Side-chain swaps in a minibinder against a bS18 acetyltransferase

The target is [ribosomal protein bS18]-alanine N-acetyltransferase from Alphaproteobacteria.

Target sequence: MSEIKIRDAAFARTYADIHSACFSHGWNESTMRQMLLMPGAVGLIAYNRDEPVGIVMYAYSPEQADIVTFGVLPPYRGKHVSDELIEESFRFLAEKGIKEVFLEVAVDNEHAIALYQRHGFKEVGRRPDYYVRGDVKTDAFVMRIEL

Starting binder sequence: MKYRTYYEKDGDERYLEIDVYPDDDDSFTIKLSDFDADDDDPLDELVKNVRSPPDPEYRKQRAKMMALMFLAYIGVDDVDELELELVDDDDDDQ

A model of the two together, with the target as the first chain:
């Protein structure tokens, strides 16, 4: 069972370290700091016995939020850390008065799609060639949940 | 509103143009276009619709976030304090 905490820009290095371990094009500390300092940005970190193991970051307005990034370190996948991050973030967003959450996810990211679907996200759109890596382009689903 | 921010990638000067315009009272659209300084056609374009009240400063911050996400996505990670420069196509807003 993870412990989920709201963490601001003072933890930008932790967000960057986890992001870089989760994604081939990790975001560095400067990028994380700038995003977390913006009004309407919030990040949460999941801890396993004081060890940071997962992150989620949102951009929000009074009624809508978007997932900016979401990642759990590989050894901690399949242990409900992602579910706990989503559940705790939804509590926070609902308390802020947020009515809906959107995200984009690569159409071939089956694990992430399954995670989002079991939490109630529905596909509402598709963006062609949204993710570009060299000559390879991948569509993104746009998914939505009403809180 | 139209903003511009310049950056460098692989020795080439590039810039983002970011158009921020209202759809209705409670939503707006951000259109981000990526340009090489030597090319009239964009290298890439992204569009996002966002629900928010008509707060110009908040809408500018969401545009800045989208620009940071895009730059990180294409591997530009050396930008300290991204600044969006207002592009004045019409002087009505003086």
């Amino acid at each position: 069972m993870s412990e989920i905490k709201i963490r601001d820009a003072a933890f930008a290095r932790t967000y960057a370290d986890i992001h870089s371990a989760c994604f081939s094009h990790g975001w560095n500390e400067s990028t994380m700091r700038q995003m977390l300092l913006m009004p309407g940005a919030v990040g949460l970190i999941a801890y396993n016995r004081d060890e940071p193991v997962g992150i989620v970051m949102y951009a929000y307005s009074p009624e809508q939020a978007d997932i900016v990034t979401f990642g759990v370190l590989p050894p901690y996948r399949g242990k409900h850390v992602s579910d706990e991050l989503i559940e705790e973030s939804f509590r926070f967003l609902a308390e802020k008065g947020i009515k809906e959450v959107f995200l984009e996810v690569a159409v071939d990211n089956e694990h992430a799609i399954a995670l989002y679907q079991r939490h109630g996200f529905k596909e509402v759109g598709r963006r062609p060639d949204y993710y570009v890596r060299g000559d390879v382009k991948t569509d993104a689903f746009v998914m939505r949940i009403e809180l | 509103m139209k903003y511009r921010t310049y950056y460098e990638k692989d020795g080439d000067e590039r810039y983002l143009e970011i158009d921020v315009y209202p759809d209705d009272d409670d939503s707006f659209t951000i259109k981000l276009s990526d340009f090489d300084a030597d090319d009239d056609d964009p290298l890439d374009e992204l569009v996002k619709n966002v629900r928010s009240p008509p707060d110009p400063e908040y809408r500018k911050q969401r545009a800045k976030m989208m620009a940071l996400m895009f730059l990180a996505y294409i591997g530009v990670d050396d930008v300290d304090e991204l600044e969006l420069e207002l592009v004045d196509d019409d002087d009505d807003d003086q």

Every structure and every effect on binding described here was computed, and none was measured in an experiment.

Mutant 1. Arg51→Glu/Lys64→Ala was predicted to render the binder less potent at binding the target. In a binder loop, Arg51 had lain against target Gln64, made a backbone hydrogen bond to it and formed a salt bridge with target Glu100. Glutamate touched target Gln64 and Phe102 but lost both polar links, placing a negative charge where a positive one had paired with an acid. In the binder's first helix, alanine gave up most of the contact between Lys64 and target Met38. Either swap could have caused the decline, and the starting design remained the running best.

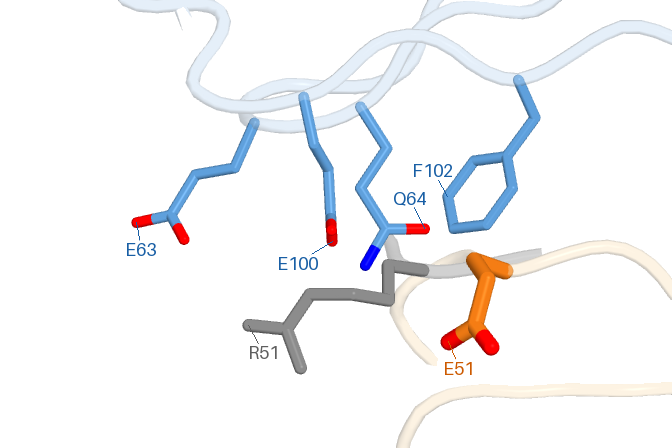
Arg51→Glu is shown with the old side chain in gray, the new one in orange, and target Glu63, Gln64, Glu100 and Phe102 in blue. Throughout, dashed lines are the polar contacts of just the one model drawn; the text follows the consensus of the predictions, so the two can differ.

Mutant 2. Against the target, the Lys64→Arg form was predicted to perform on a par with the running best. Arginine preserved the charge and the contact with target Met38, and added a hydrogen bond to target Gln34. Next door, binder Met65 picked up contacts with target Met35 and Val68. These additions brought no evident benefit, perhaps in part because a new hydrogen bond often just replaces one with water. Lysine was retained.

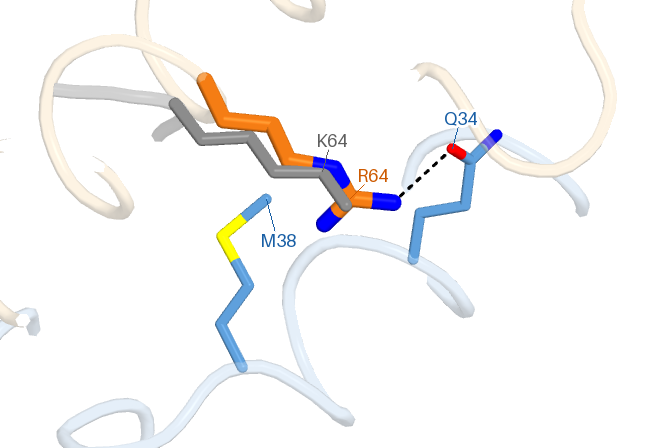
Lys64→Arg is shown with target Gln34 and Met38.

Mutant 3. For Leu68→Ala/Ala72→Leu, the model expected binding to fall sharply. Both positions lie on the binder's first helix, where Leu68 had rested against target Gln34 and Met35, and Ala72 against target Trp27. The mutant could not be placed reliably on the target, so its contacts are unknown. Trimming the leucine may have left a hollow, and enlarging the alanine may have crowded the tryptophan, but the two effects could not be separated.

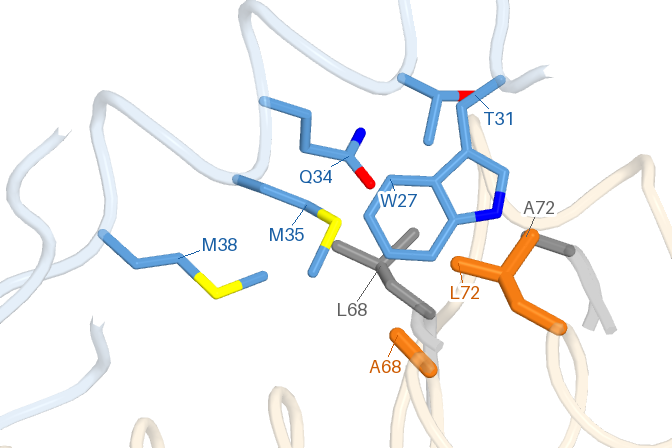
Leu68→Ala/Ala72→Leu is shown with target Trp27, Thr31, Gln34, Met35 and Met38.

Mutant 4. Leu68→Glu/Tyr73→Phe rendered the binder far less potent in the prediction, and again no dependable arrangement of the complex emerged. Glutamate put a charge where leucine had met target Gln34 and Met35, and burying a carboxylate beside methionine is generally costly. Binder Tyr73, which had touched target Tyr131, kept its ring but lost its hydroxyl. Together with the previous mutant, this suggested that binder position 68 favors a sizeable nonpolar side chain, although neither pair isolated it.

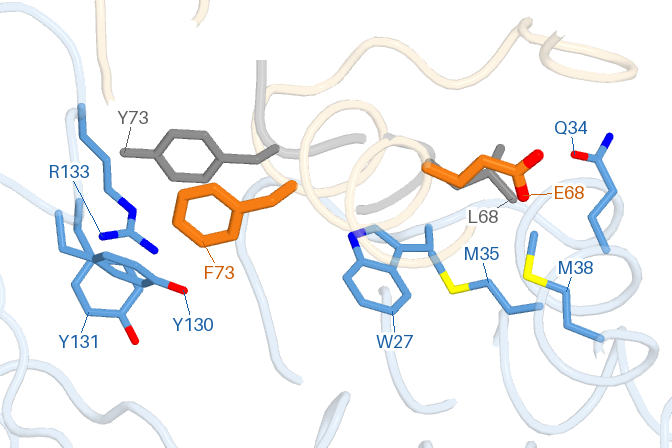
Leu68→Glu/Tyr73→Phe is shown among target residues including Trp27, Gln34, Met35 and Tyr131.

Mutant 5. The Val47→Ser/Arg51→Phe form was predicted to perform better than the running best. On the binder's fourth strand, position 47 merely traded a glancing contact with target Arg127 for one with target Tyr130. Phenylalanine at binder position 51 gave up the links to target Gln64 and Glu100 and settled against target Phe102 and Val142. An aromatic ring suits these nonpolar strand residues, so covering them is a plausible source of the gain, though serine may have contributed. Both swaps were carried forward in the new running best.

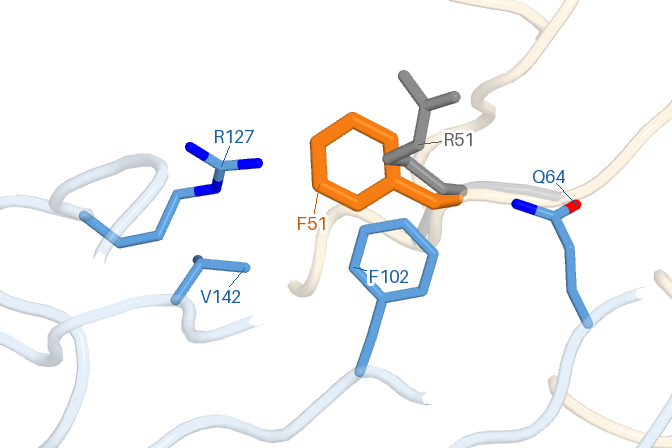
Arg51→Phe is shown with target Gln64, Phe102, Arg127 and Val142, with the old binder overlaid on the new pose.

Mutant 6. For Glu45→Ser, the model expected binding to hold. Neither side chain at this position on the binder's fourth strand made lasting contact with the target, which probably explains why the charge was dispensable. Binder Asn49 stopped leaning on target Arg127, at no apparent cost. The swap was not kept.

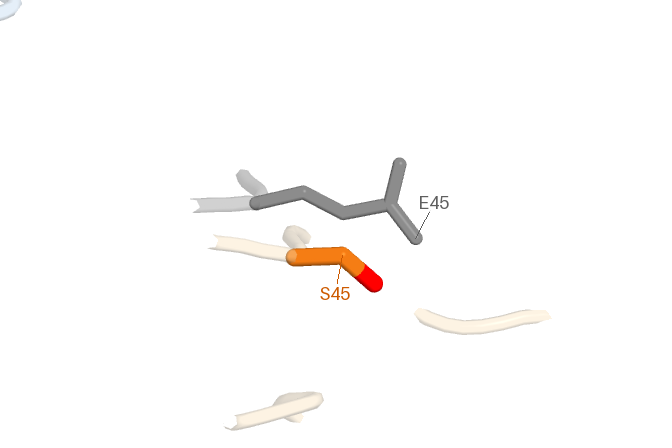
Glu45→Ser is shown with no target residue near enough to draw.

Mutant 7. Asp77→Gly left the binder neither more nor less potent in the model. The aspartate, in a binder loop, had only grazed target Asn28 in the running best, whereas glycine made a backbone hydrogen bond to it. Binder Lys48 also gained a hydrogen bond to target Tyr130. Glycine can help a loop approach its partner, but its flexibility may have offset any benefit. Aspartate stayed.

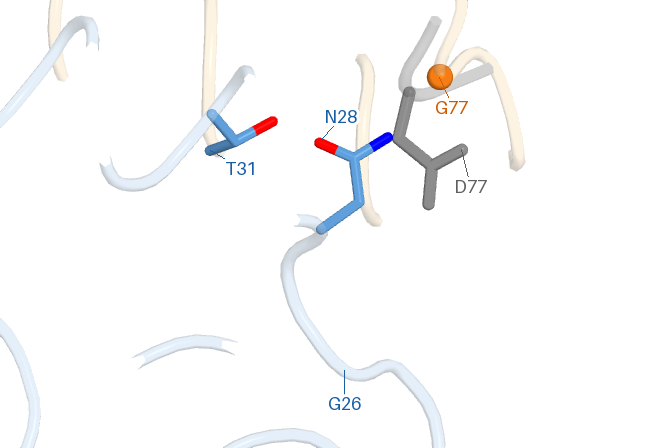
Asp77→Gly is shown with target Gly26, Asn28 and Thr31.

Mutant 8. Against the target, the Asn49→Asp form was predicted to perform far better than the running best. Asparagine, on the binder's fourth strand, had touched target Arg127 and hydrogen-bonded to it. Aspartate stayed against that arginine, now with a backbone hydrogen bond, and binder Ser52 gained a hydrogen bond to target Ser61. The swap adds a negative charge with almost no change in shape, so attraction to the arginine is a reasonable inference, although no salt bridge was modelled. This mutant became the running best.

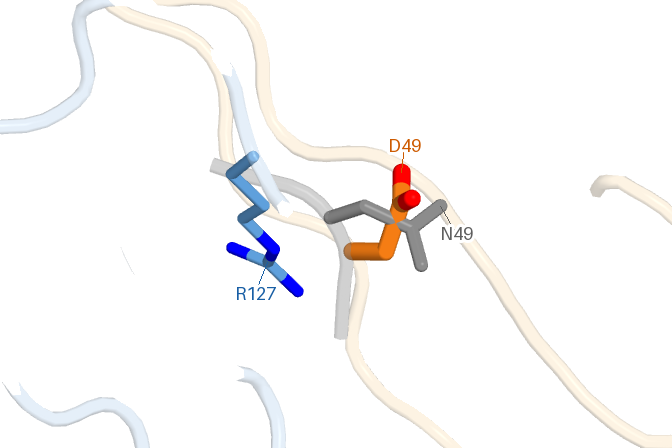
Asn49→Asp is shown beside target Arg127.

Mutant 9. For Tyr73→Arg, binding was expected to fall steeply. In the running best, this helix tyrosine lay against target His25 and Arg133 and made a backbone hydrogen bond to the histidine. Arginine kept only a faint contact with target His25. Binder Asp80 gained a backbone hydrogen bond to target Ser30, but binder Tyr58 lost its bond to the backbone of target Ala59, and binder Arg62 fitted less closely against target Asp66. Losing the ring probably mattered, and a positive charge near target Arg133 may have added to the cost.

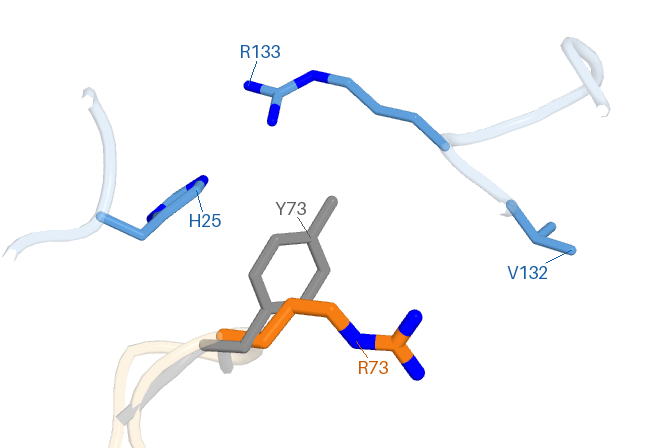
Tyr73→Arg is shown with target His25, Val132 and Arg133.

Mutant 10. Asp44→Ala/Lys48→Gly was predicted to make the binder much less potent. The pair removed salt bridges from the binder's fourth strand, those of Asp44 with target Arg133 and of Lys48 with target Glu104. Alanine found no stable partner, and glycine only brushed target Tyr130. Binder Ser52 switched its hydrogen bonding from target Ser61 to Gln64, binder Pro53 also met that glutamine, and binder Tyr58 bonded to target Asp66. These new contacts apparently could not replace the charge pairs, though each swap's share was unclear.

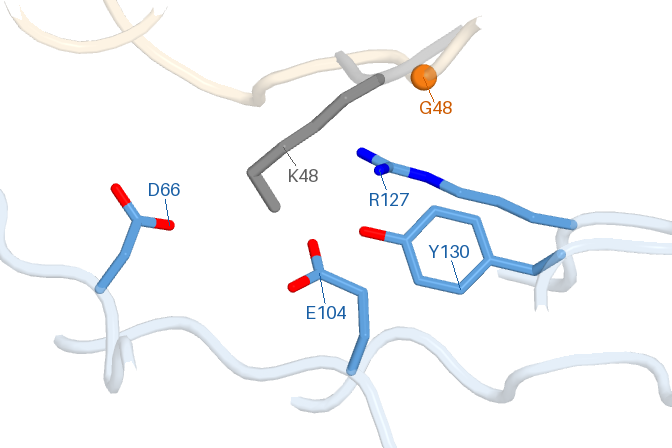
Lys48→Gly is shown with target Asp66, Glu104, Arg127 and Tyr130.

Mutant 11. In the model, the Tyr73→Ile form performed far worse than the running best. Isoleucine preserved the backbone hydrogen bond to target His25, and binder Met65 gained contact with target Met35, but the snug fit against target His25 and Arg133 disappeared. Since an uncharged replacement suffered as arginine had, repulsion alone could not explain both results. The common loss was tyrosine's broad, flat ring, a shape well suited to lying against histidine and arginine.

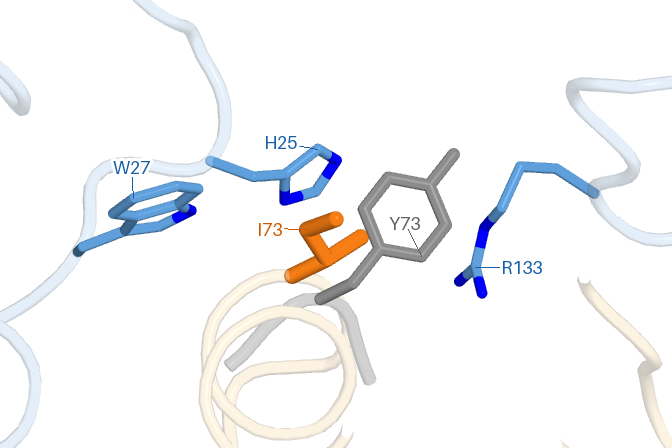
Tyr73→Ile is shown with target His25, Trp27 and Arg133.

Mutant 12. For Glu17→Ile/Lys48→Gly, the model expected a large fall in binding. Position 17, on the binder's second strand, had no persistent contact with the target before or after. Glycine again erased the salt bridge to target Glu104, while binder Pro53 and Tyr58 again gained contacts with target Gln64 and Asp66, respectively. The repeated decline pointed to binder Lys48, through either its charge or glycine's tendency to loosen a strand, but an indirect effect of the isoleucine could not be excluded.

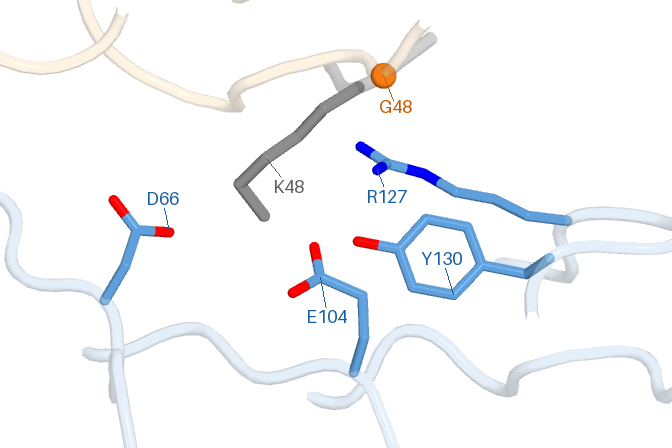
Lys48→Gly is shown near target Asp66, Glu104, Arg127 and Tyr130.

Mutant 13. Asp77→Thr left the binder's predicted potency about where it was. In this running best, the loop aspartate made a backbone hydrogen bond to target Asn28, and threonine did the same. A main-chain bond can survive many side-chain changes, which would explain why both glycine and threonine were tolerated here. The swap was not adopted.

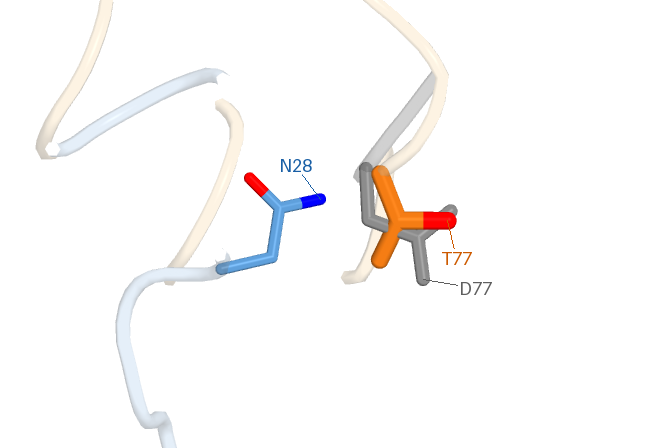
Asp77→Thr is shown beside target Asn28.

Mutant 14. Against the target, the Asp44→Ala/Glu81→Asn form was computed to perform worse than the running best. Alanine removed the salt bridge to target Arg133, while the loop swap removed only a marginal contact with target Gln34. Binder Tyr58 gained a hydrogen bond to target Asp66, and binder Val79 moved against target Ser30 and Thr31. Meanwhile, binder Ser52 and Tyr73 lost hydrogen bonds to target Ser61 and His25, respectively, and binder Arg62 drew away from target Ala59. The missing salt bridge seemed the likeliest cause, though the pair did not establish it.

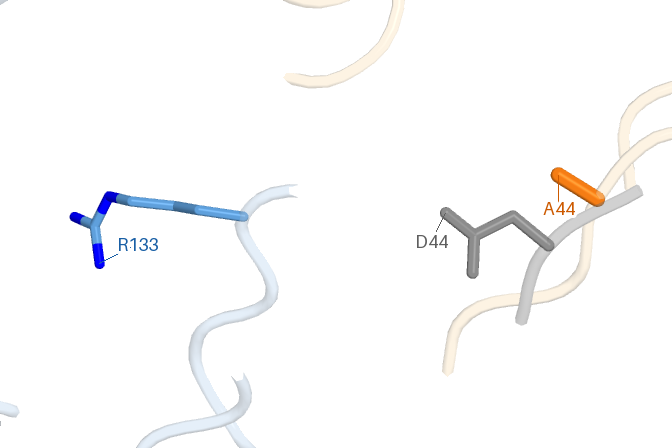
Asp44→Ala is shown beside target Arg133.

Mutant 15. For Leu46→Met, binding was expected to hold. Although it lies on the binder's fourth strand between the salt-bridging Asp44 and Lys48, this position did not engage the target with either side chain. One nonpolar residue replaced another of similar size, and the accompanying loss of the bond from binder Tyr58 to the backbone of target Ala59 appeared tolerable. Leucine was retained.

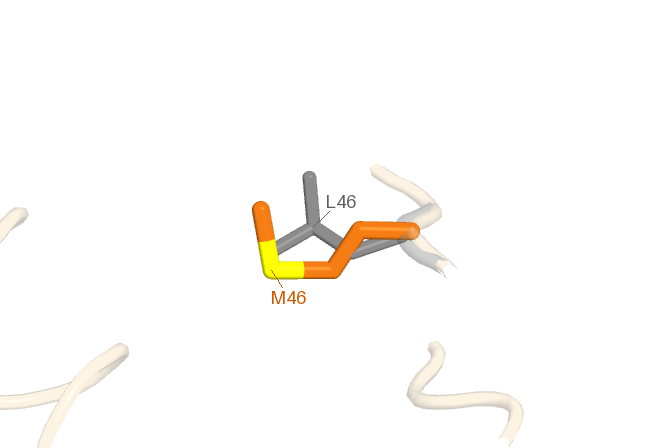
Leu46→Met is shown with no target residue within drawing range.

Mutant 16. Asp44→Ala alone was predicted to render the binder far less potent. The salt bridge to target Arg133 vanished with no other contact change noted, which strongly suggested that this charge pair helps anchor the binder's strand. A methyl group has neither the reach nor the charge to hold an arginine. The contacts did not clearly explain why the penalty had been milder alongside Glu81→Asn.

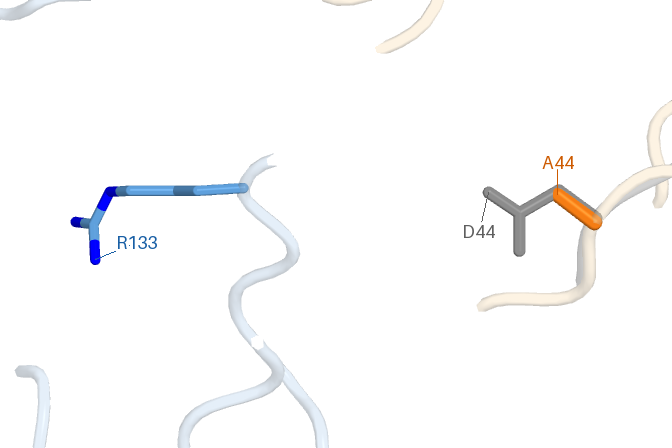
Asp44→Ala is shown with target Arg133.

Mutant 17. The Asp26→Lys form was predicted to perform worse than the running best. Neither residue at this binder loop position kept up any contact with the target, so the contacts do not explain the result. Reversing a charge might alter longer-range attraction or the loop's shape, but that is conjecture.

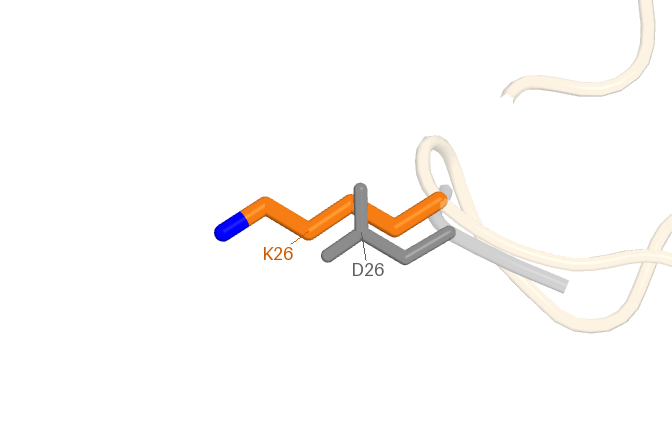
Asp26→Lys is shown with no target residue close enough to appear.

Mutant 18. For Gln61→Lys/Arg62→Met, the model expected binding to drop substantially. On the binder's first helix, Gln61 had touched target Met38 and hydrogen-bonded to the backbone of target Gly40, whereas lysine bonded only to the backbone of target Pro39. Binder Arg62 had rested against target Ala59 and Asp66, forming a salt bridge with the latter. Uncharged methionine could not pair with the acid and scarcely reached the alanine. That loss is a plausible cause, but either swap may have contributed, and neither was kept.

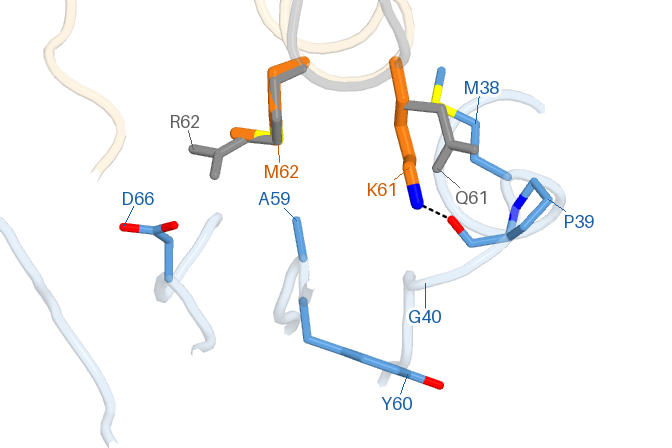
Gln61→Lys/Arg62→Met is shown with target Met38, Pro39, Gly40, Ala59, Tyr60 and Asp66.

The best design overall was mutant 8, which carried Val47→Ser/Asn49→Asp/Arg51→Phe. Its interface was modelled with confidence, and it was predicted to bind far better than the starting design.

Final binder sequence: MKYRTYYEKDGDERYLEIDVYPDDDDSFTIKLSDFDADDDDPLDELSKDVFSPPDPEYRKQRAKMMALMFLAYIGVDDVDELELELVDDDDDDQ

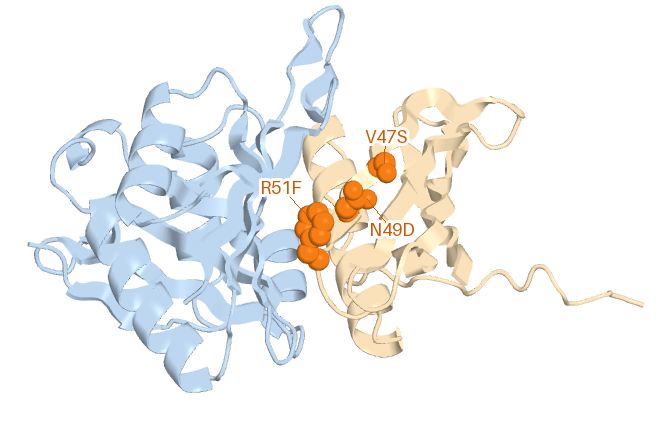
The whole final complex is shown with the target in pale blue, the binder in pale orange and the side chains that differ from the start as orange spheres.

Against this target, the predictions favor matched charges along the binder's fourth strand: Asp44 for target Arg133, Asp49 for target Arg127 and Lys48 for target Glu104. Single swaps support the two aspartates, while the case for the lysine rests on paired ones. In the following binder loop, they favor phenylalanine at position 51 against target Phe102 and Val142, though it was only examined together with binder Ser47.

On the binder's helix, the clearest predicted preference is for tyrosine at position 73, against target His25 and Arg133. Paired swaps also support keeping the binder's nonpolar Leu68 by target Met35, its small Ala72 by target Trp27, its polar Gln61 by target Gly40 and its positive Arg62 by target Asp66. Binder positions 45, 46 and 77 tolerated the swaps tried, and position 64 accepted arginine. The predictions argue against removing the strand's salt bridges, replacing the binder's Tyr73 with a nonaromatic residue, reversing the charge of its Asp26, or assuming that an extra hydrogen bond means tighter binding.